Mutating a minibinder against a MoaD/ThiS family protein

The target is a MoaD/ThiS family protein from the TACK group.

Target sequence: MKTITMVIRQTEISRLFPQGLQFLLDDNASMLDVIKAVDEEIKKKCTKFPAKEYESLLQMVYHPYENRFYKQVAIQAYVKSKLLINIRENLKMPLPDGTTIILIPQGGCITDWEEPVR

Starting binder sequence: MSEKERYEEKLRFYRKFLEGQSEEVLKKHGKTKKDLKYFLEAYENLMKRGIFLTEEEFKKMFELELNN

Structure prediction before any mutation:
Amino acid sequence: MKTITMVIRQTEISRLFPQGLQFLLDDNASMLDVIKAVDEEIKKKCTKFPAKEYESLLQMVYHPYENRFYKQVAIQAYVKSKLLINIRENLKMPLPDGTTIILIPQGGCITDWEEPVR
Amino acid sequence: MSEKERYEEKLRFYRKFLEGQSEEVLKKHGKTKKDLKYFLEAYENLMKRGIFLTEEEFKKMFELELNN
Repeated sequence: MKTITMVIRQTEISRLFPQGLQFLLDDNASMLDVIKAVDEEIKKKCTKFPAKEYESLLQMVYHPYENRFYKQVAIQAYVKSKLLINIRENLKMPLPDGTTIILIPQGGCITDWEEPVR
Repeated sequence: MSEKERYEEKLRFYRKFLEGQSEEVLKKHGKTKKDLKYFLEAYENLMKRGIFLTEEEFKKMFELELNN
């Protein structure tokens, strides 16, 4: 088991979880597993997903056909003070214990952004 | 301890930066002063986990978040 923290910086979601969410997860848990865990917590608080035009955090950030985050998604991950590299390339790889993730679902350049799949 | 001093230094910077934000500009982006309080709480929590953003990293994160 490992402890992972996710801080989501999107208006409606951050109002629900201003200090982020902390999970106790299986040792094999990946970035995608954490995002899915966040969606389960949102479902506990809301009958409808709080961000207009989306049904889940996963839908907001993850391109299912290309197996990557949308280009506009900003993401950083830390263990203590150390920034992890290649997070976007390793979505299904296990995260280190004690990882803190900062996720901004639409933080990219708006002139080049890609529309999420519905 | 040294982490406490680093925490307090960064907290002063974060607060000063956020308090200096125009309410008019916030309103244009659909934000309120309460949203800034939530922003501050999130980054205070990150500091408690040992994550201390540089001045430039914090400003960039704020700019990104302002458009979210």

All structures and binding outcomes here are computed predictions, not measurements.

1. Is the pair of binder mutations A42M and N68F beneficial, detrimental or neutral? Detrimental, by prediction, so the starting binder remains the working design. There, Ala42 in helix 3 rests against target Arg9. The binder's terminal Asn68 lies against target Gln10 and Gln106, and hydrogen-bonds to the Gln106 backbone and, through its own backbone, to target Thr11. Phenylalanine lacks the polar amide and methionine needs more room than alanine, but the variant cannot be placed reliably on the target, and either mutation could be responsible.

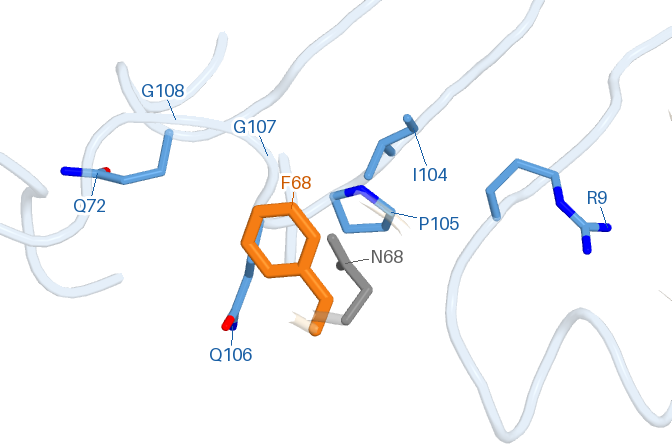
N68F laid onto the earlier pose, with the old side chain gray, the new one orange and target residues, including Arg9, Gln106 and Gly107, blue. Each close-up shows one of several predicted models, with close polar atoms joined by dashes; only those that persist from model to model count as bonds in the text.

2. How does A42M rate when paired with E65Y? Most likely harmful to predicted binding, and the pair is dropped. Binder Ala42 and Glu65, the latter in helix 4, both touch target Arg9, and the glutamate forms a salt bridge with it. The variant has no dependable bound structure. Tyrosine removes the negative charge and both mutations add bulk near the same arginine, so lost attraction and crowding are both plausible causes.

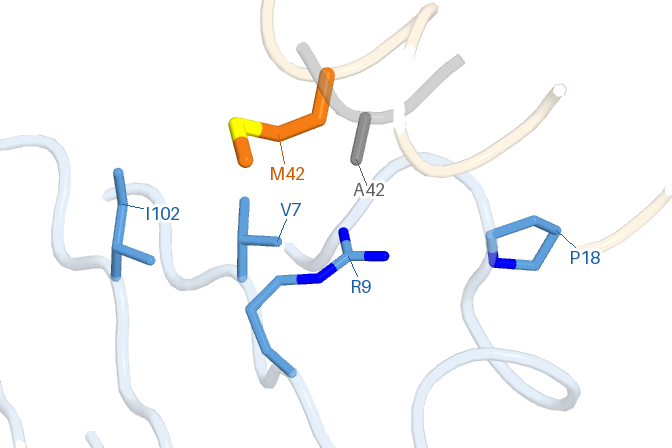
A42M beside target Val7, Arg9, Pro18 and Ile102.

3. Would F39Q with N68S bind any differently from the working design? Yes, more weakly, the prediction says, and neither is kept. Binder Phe39 in helix 3 only grazes target Arg9, whereas Asn68 engages target Gln10, Thr11 and Gln106. Serine may be too short to maintain those contacts, though the variant's placement is uncertain and the glutamine's share cannot be separated.

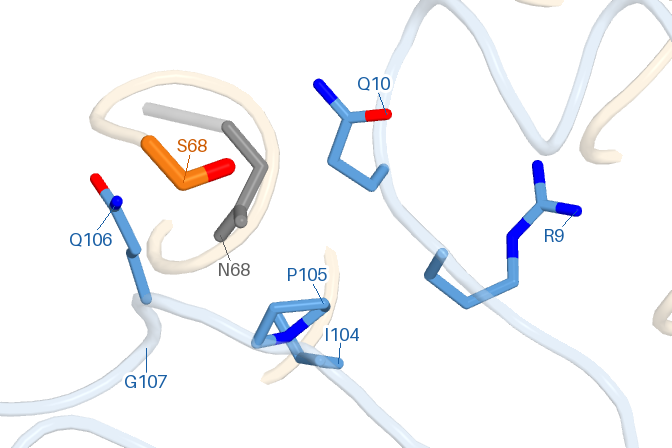
N68S overlaid on the earlier pose, near target Arg9, Gln10 and Gln106.

4. Do L53Y and L64H together favour binding or disfavour it? They disfavour it in the model, so the working design stands. Binder Leu53, in a loop, just reaches target Tyr78, while Leu64 in helix 4 sits against target Ile104 and Gly107. The more polar histidine may suit that surface poorly, but no convincing complex emerges to show which mutation matters.

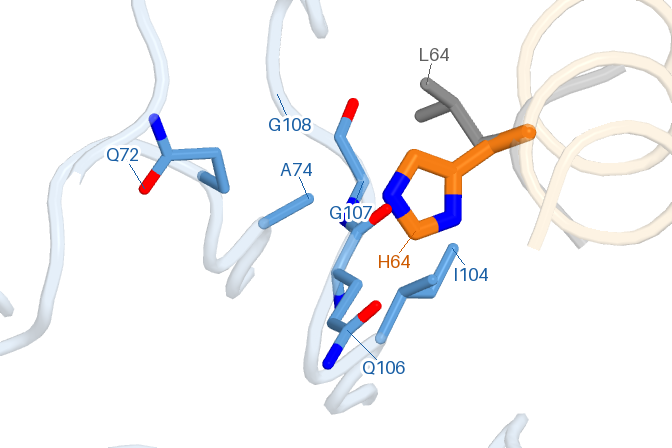
L64H set onto the earlier pose, with target Ala74, Ile104 and Gly107.

5. Is it true that with F39T the binder no longer binds as well as the working design? False; it is predicted to bind far better, and this variant becomes the working design. Where binder Phe39 merely brushed target Arg9, Thr39 makes a hydrogen bond to it. A small hydroxyl-bearing side chain seems a better partner for this arginine than a bulky ring. Binder Glu41 also gains contact with target Pro18, and binder Asn45 with target Gln19, suggesting that helix 3 seats more closely. Polarity alone may not suffice, since the longer glutamine appeared here in a losing pair.

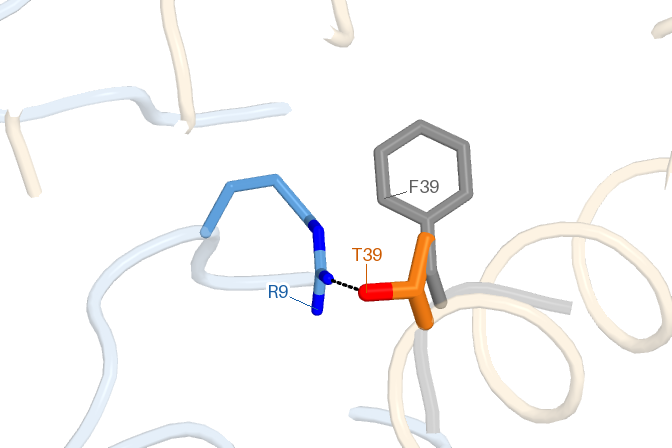
F39T next to target Arg9.

6. Which label fits L64E: beneficial, detrimental or neutral? Detrimental to computed binding, so leucine stays. In the working design, binder Leu64 lies against target Ile104, Gly107 and Trp113. Glutamate keeps the first two contacts but loses the tryptophan, and a new contact between binder Asn68 and target Arg9 does not compensate. A charge is probably costly on this largely nonpolar patch, which would also fit the earlier result involving histidine.

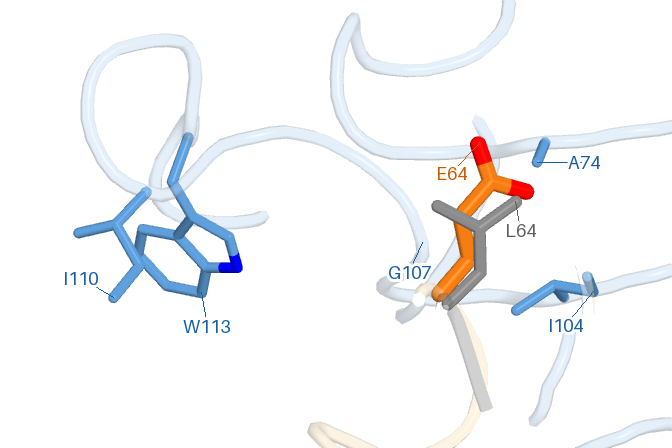
L64E among target Ile104, Gly107, Ile110 and Trp113.

7. How does D35N rate as a change to binding? Harmful, most likely, according to the prediction, and it is not adopted. Binder Asp35 in helix 3 forms a salt bridge with target Arg15. Asparagine, similar in size but uncharged, only skims target Thr11 and Arg15, which points to the charge as the useful feature. Further away, binder Asn45 loses its hydrogen bond to the backbone of target Gln19, and binder Arg49 its contact with target Thr100.

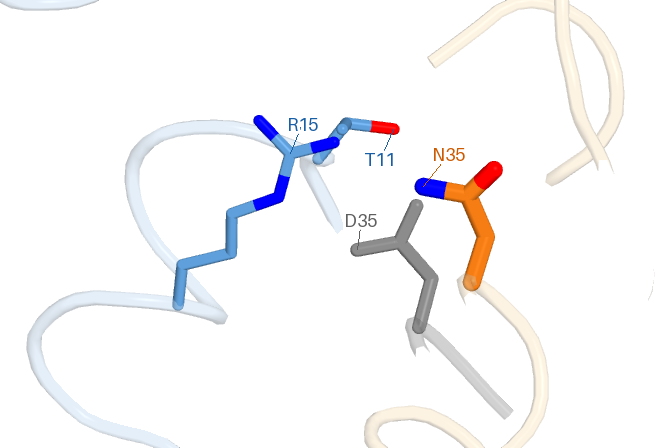
D35N with target Thr11 and Arg15.

8. Would A42E and E57Q change how the binder holds the target? Yes, it is expected to bind far more weakly, and both are discarded. Binder Ala42 touches target Arg9 and shares a backbone-to-backbone hydrogen bond with target Pro18; Glu42 instead bonds to the backbone of target Gly20. Its neighbours suffer: binder Tyr38 loses contact with target Arg15, binder Glu41 with target Pro18, and binder Asn45 gives up its bond to target Gln19. Binder position 57 has no lasting target contact in either form, so the likelier cause, though not isolated, is that a larger residue at 42 displaces helix 3.

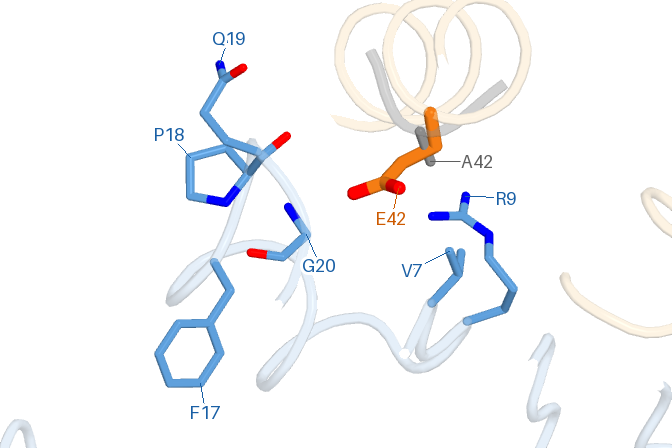
A42E near target Arg9, Pro18, Gln19 and Gly20.

9. Does combining D35L with Y43Q favour binding or disfavour it? It strongly disfavours predicted binding, and the working design is unchanged. Leucine cannot reproduce the salt bridge from binder Asp35 to target Arg15, a loss consistent with D35N. Binder Tyr43 hardly meets target Arg9, although replacing it might affect the binder's own fold. Without a trustworthy pose, the two effects cannot be told apart.

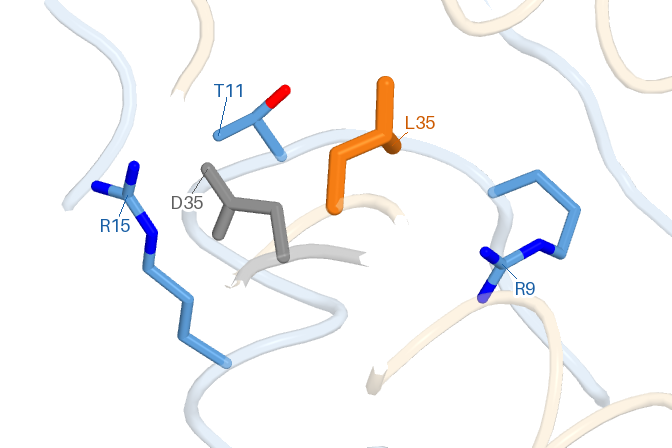
D35L placed on the earlier pose, beside target Arg9, Thr11 and Arg15.

10. True or false: with D35Q, the binder falls short of the working design? True, it binds far less well in the model, and Asp35 is retained. Glutamine makes only glancing contact with target Thr11 and Arg15 in place of the salt bridge. Also lost are the contacts of binder Tyr38 with target Pro18 and binder Arg49 with target Thr100, and the hydrogen bond from binder Asn45 to target Gln19. Every uncharged replacement at position 35 has fared worse, supporting a need for the carboxylate.

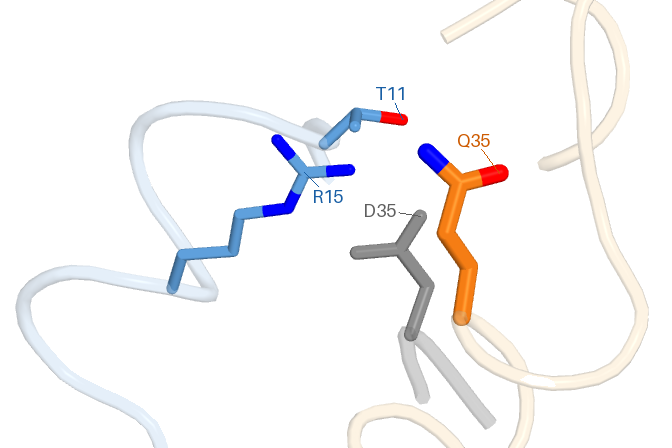
D35Q alongside target Thr11 and Arg15.

11. Is E55K plus E65N best called beneficial, detrimental or neutral? Detrimental, by a wide predicted margin, so neither goes forward. Both positions are in binder helix 4, but Glu55 makes no persistent contact with the target, whereas Glu65 lies against target Arg9 and Ile104 and pairs its charge with the arginine. The variant finds no reliable binding position. Losing the salt bridge is the natural suspect, though this pair alone cannot clear the charge reversal at 55.

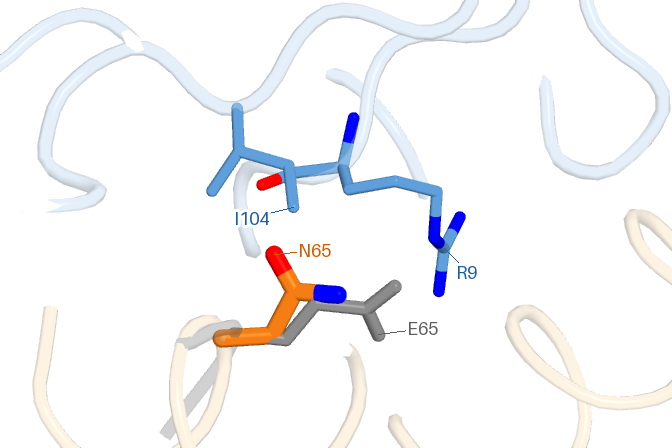
E65N superimposed on the earlier pose, with target Arg9 and Ile104.

12. What rating do G50K and K60R earn together? Very harmful to modelled binding, most likely, and they are set aside. Binder Gly50 sits in a loop at the fringe of target Lys80 and Ser81, and binder Lys60 in helix 4 leans on target Asp112. Lysine at 50 could strain a turn that relies on glycine's flexibility, or repel target Lys80, while arginine at 60 keeps the charge but alters the shape. These remain guesses, because the variant's complex is too uncertain to read.

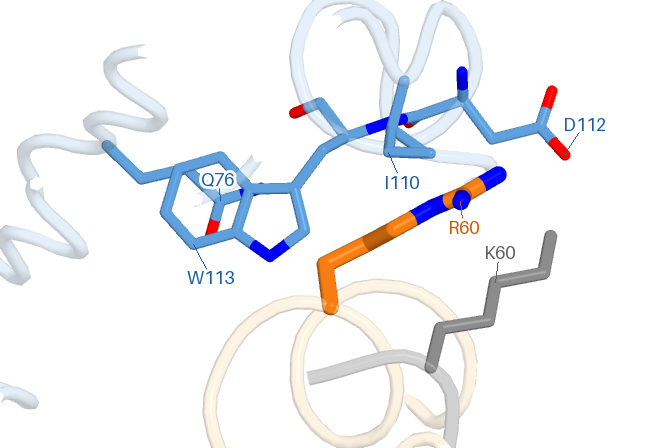
K60R laid onto the earlier pose, near target Gln76, Ile110, Asp112 and Trp113.

13. Would E65N alone bind any differently from the working design? Yes, far more weakly by prediction, so Glu65 stays. Again no credible bound arrangement appears, showing that this mutation is enough for a large loss without E55K. Asparagine is shorter and neutral, so it presumably cannot replace the glutamate's salt bridge with target Arg9 or its reach to target Ile104.

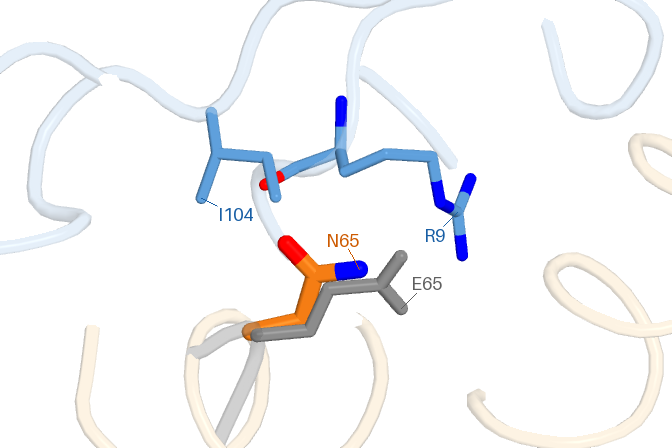
E65N on the earlier pose, next to target Arg9 and Ile104.

14. Do L53F and N67Y favour binding or disfavour it? They favour it in the prediction, and both join F39T in the working design. Binder Leu53 scarcely reached target Tyr78, whereas Phe53 settles against target Ile102. At binder position 67, in helix 4, tyrosine only brushes target Gln106, as asparagine did. The gain comes despite binder Ala42 losing its contact with target Arg9. New hydrophobic packing by the phenyl ring is the likelier explanation, but neither mutation is tested alone, and the similar L53Y belonged to a losing pair, perhaps because of its hydroxyl or its partner L64H.

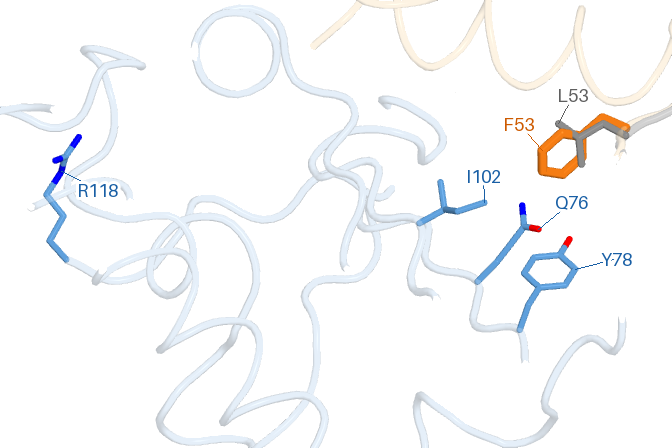
L53F with target Gln76, Tyr78, Ile102 and Arg118.

15. Is it true that Y38L with I51F binds less well than the working design? True, far less well as computed, and the pair is rejected. Binder Tyr38 in helix 3 spans target Arg15 and Pro18, and binder Ile51 in the following loop nestles against target Tyr78 and Thr100. Leucine lacks tyrosine's broad flat face, and phenylalanine may not fit the isoleucine's space. The variant cannot be positioned with confidence, so either or both may matter.

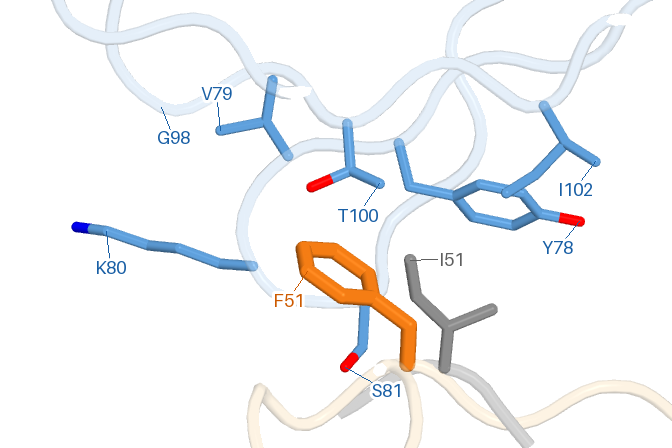
I51F near target Tyr78, Lys80, Thr100 and Ile102.

16. Is R49S beneficial, detrimental or neutral? Neutral; predicted binding is about the same, and the working design keeps arginine. Binder Arg49 in helix 3 hydrogen-bonds to target Thr5 and lies against both Thr5 and Thr100, while serine only grazes target Lys80 and Thr100. The contacts do not explain why this loss costs so little.

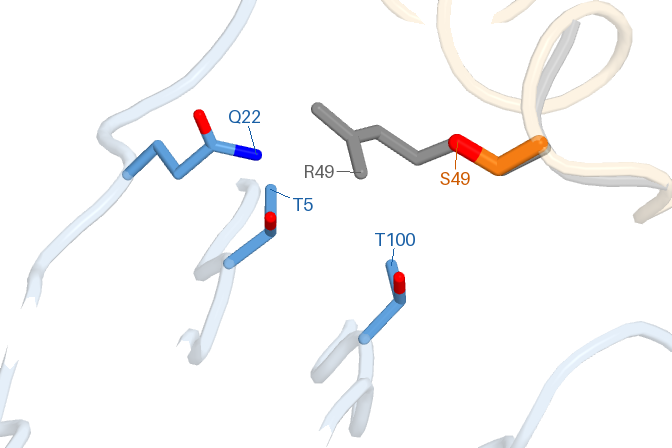
R49S beside target Thr5, Gln22 and Thr100.

17. How do E41W and E65D rate as a modification? Most likely very harmful, going by the prediction, and they are not carried forward. Binder Glu41 in helix 3 rests on target Pro18, and binder Glu65 forms the salt bridge with target Arg9. Aspartate preserves the charge but may be too short to bridge well, and tryptophan may crowd the proline. With no reliable structure for the variant, neither explanation is established.

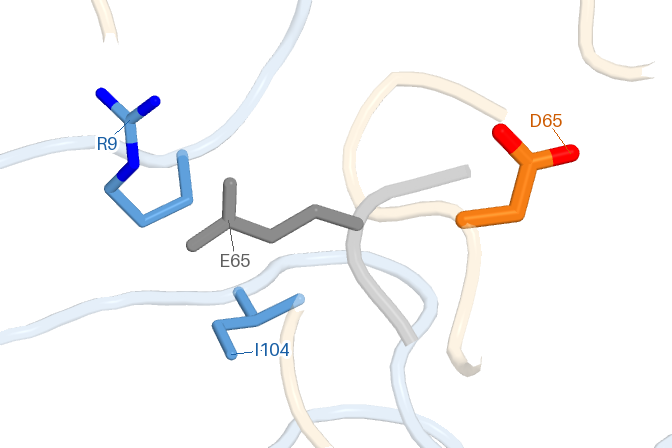
E65D overlaid on the earlier pose, with target Arg9 and Ile104.

The best design overall is variant 14, carrying F39T, L53F and N67Y. It is predicted to bind far better than the starting binder, and its interface is modelled with confidence.

Final binder sequence: MSEKERYEEKLRFYRKFLEGQSEEVLKKHGKTKKDLKYTLEAYENLMKRGIFFTEEEFKKMFELELYN

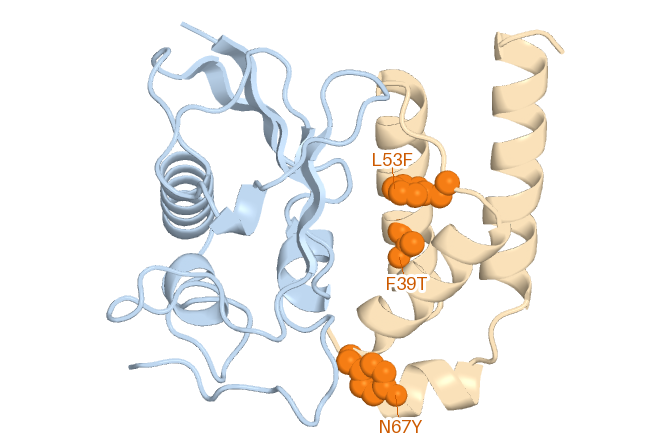
The whole final complex, with the target pale blue, the binder pale orange and the side chains changed by F39T, L53F and N67Y as orange spheres.

What does this target want from a binder? The predictions favour acidic partners for two of its arginines: binder Asp35 for target Arg15, and binder Glu65 for target Arg9. They also strongly favour a small hydrogen-bonding threonine over phenylalanine at binder position 39, again facing Arg9. Single mutations support each of these choices.

Around those polar anchors, the predictions favour nonpolar packing, most clearly binder Leu64 against target Ile104 and Gly107. In the best model, binder Leu46, Phe53 and Met61 gather around target Ile102, binder Ile51 meets target Tyr78 and Thr100, and binder Tyr38 covers target Arg15 and Pro18. Binder Lys31, Asn45 and Asn68 add hydrogen bonds, though their individual worth is untested. Binder position 49 tolerates serine despite the contacts lost.

The changes to avoid, on these predictions, are neutralising binder position 35 or 65 and placing an acid at 64. Paired mutations suggest, less firmly, keeping Ala42 small, Gly50 flexible and Glu65 at its full length, and leaving Tyr38, Ile51 and Asn68 in place.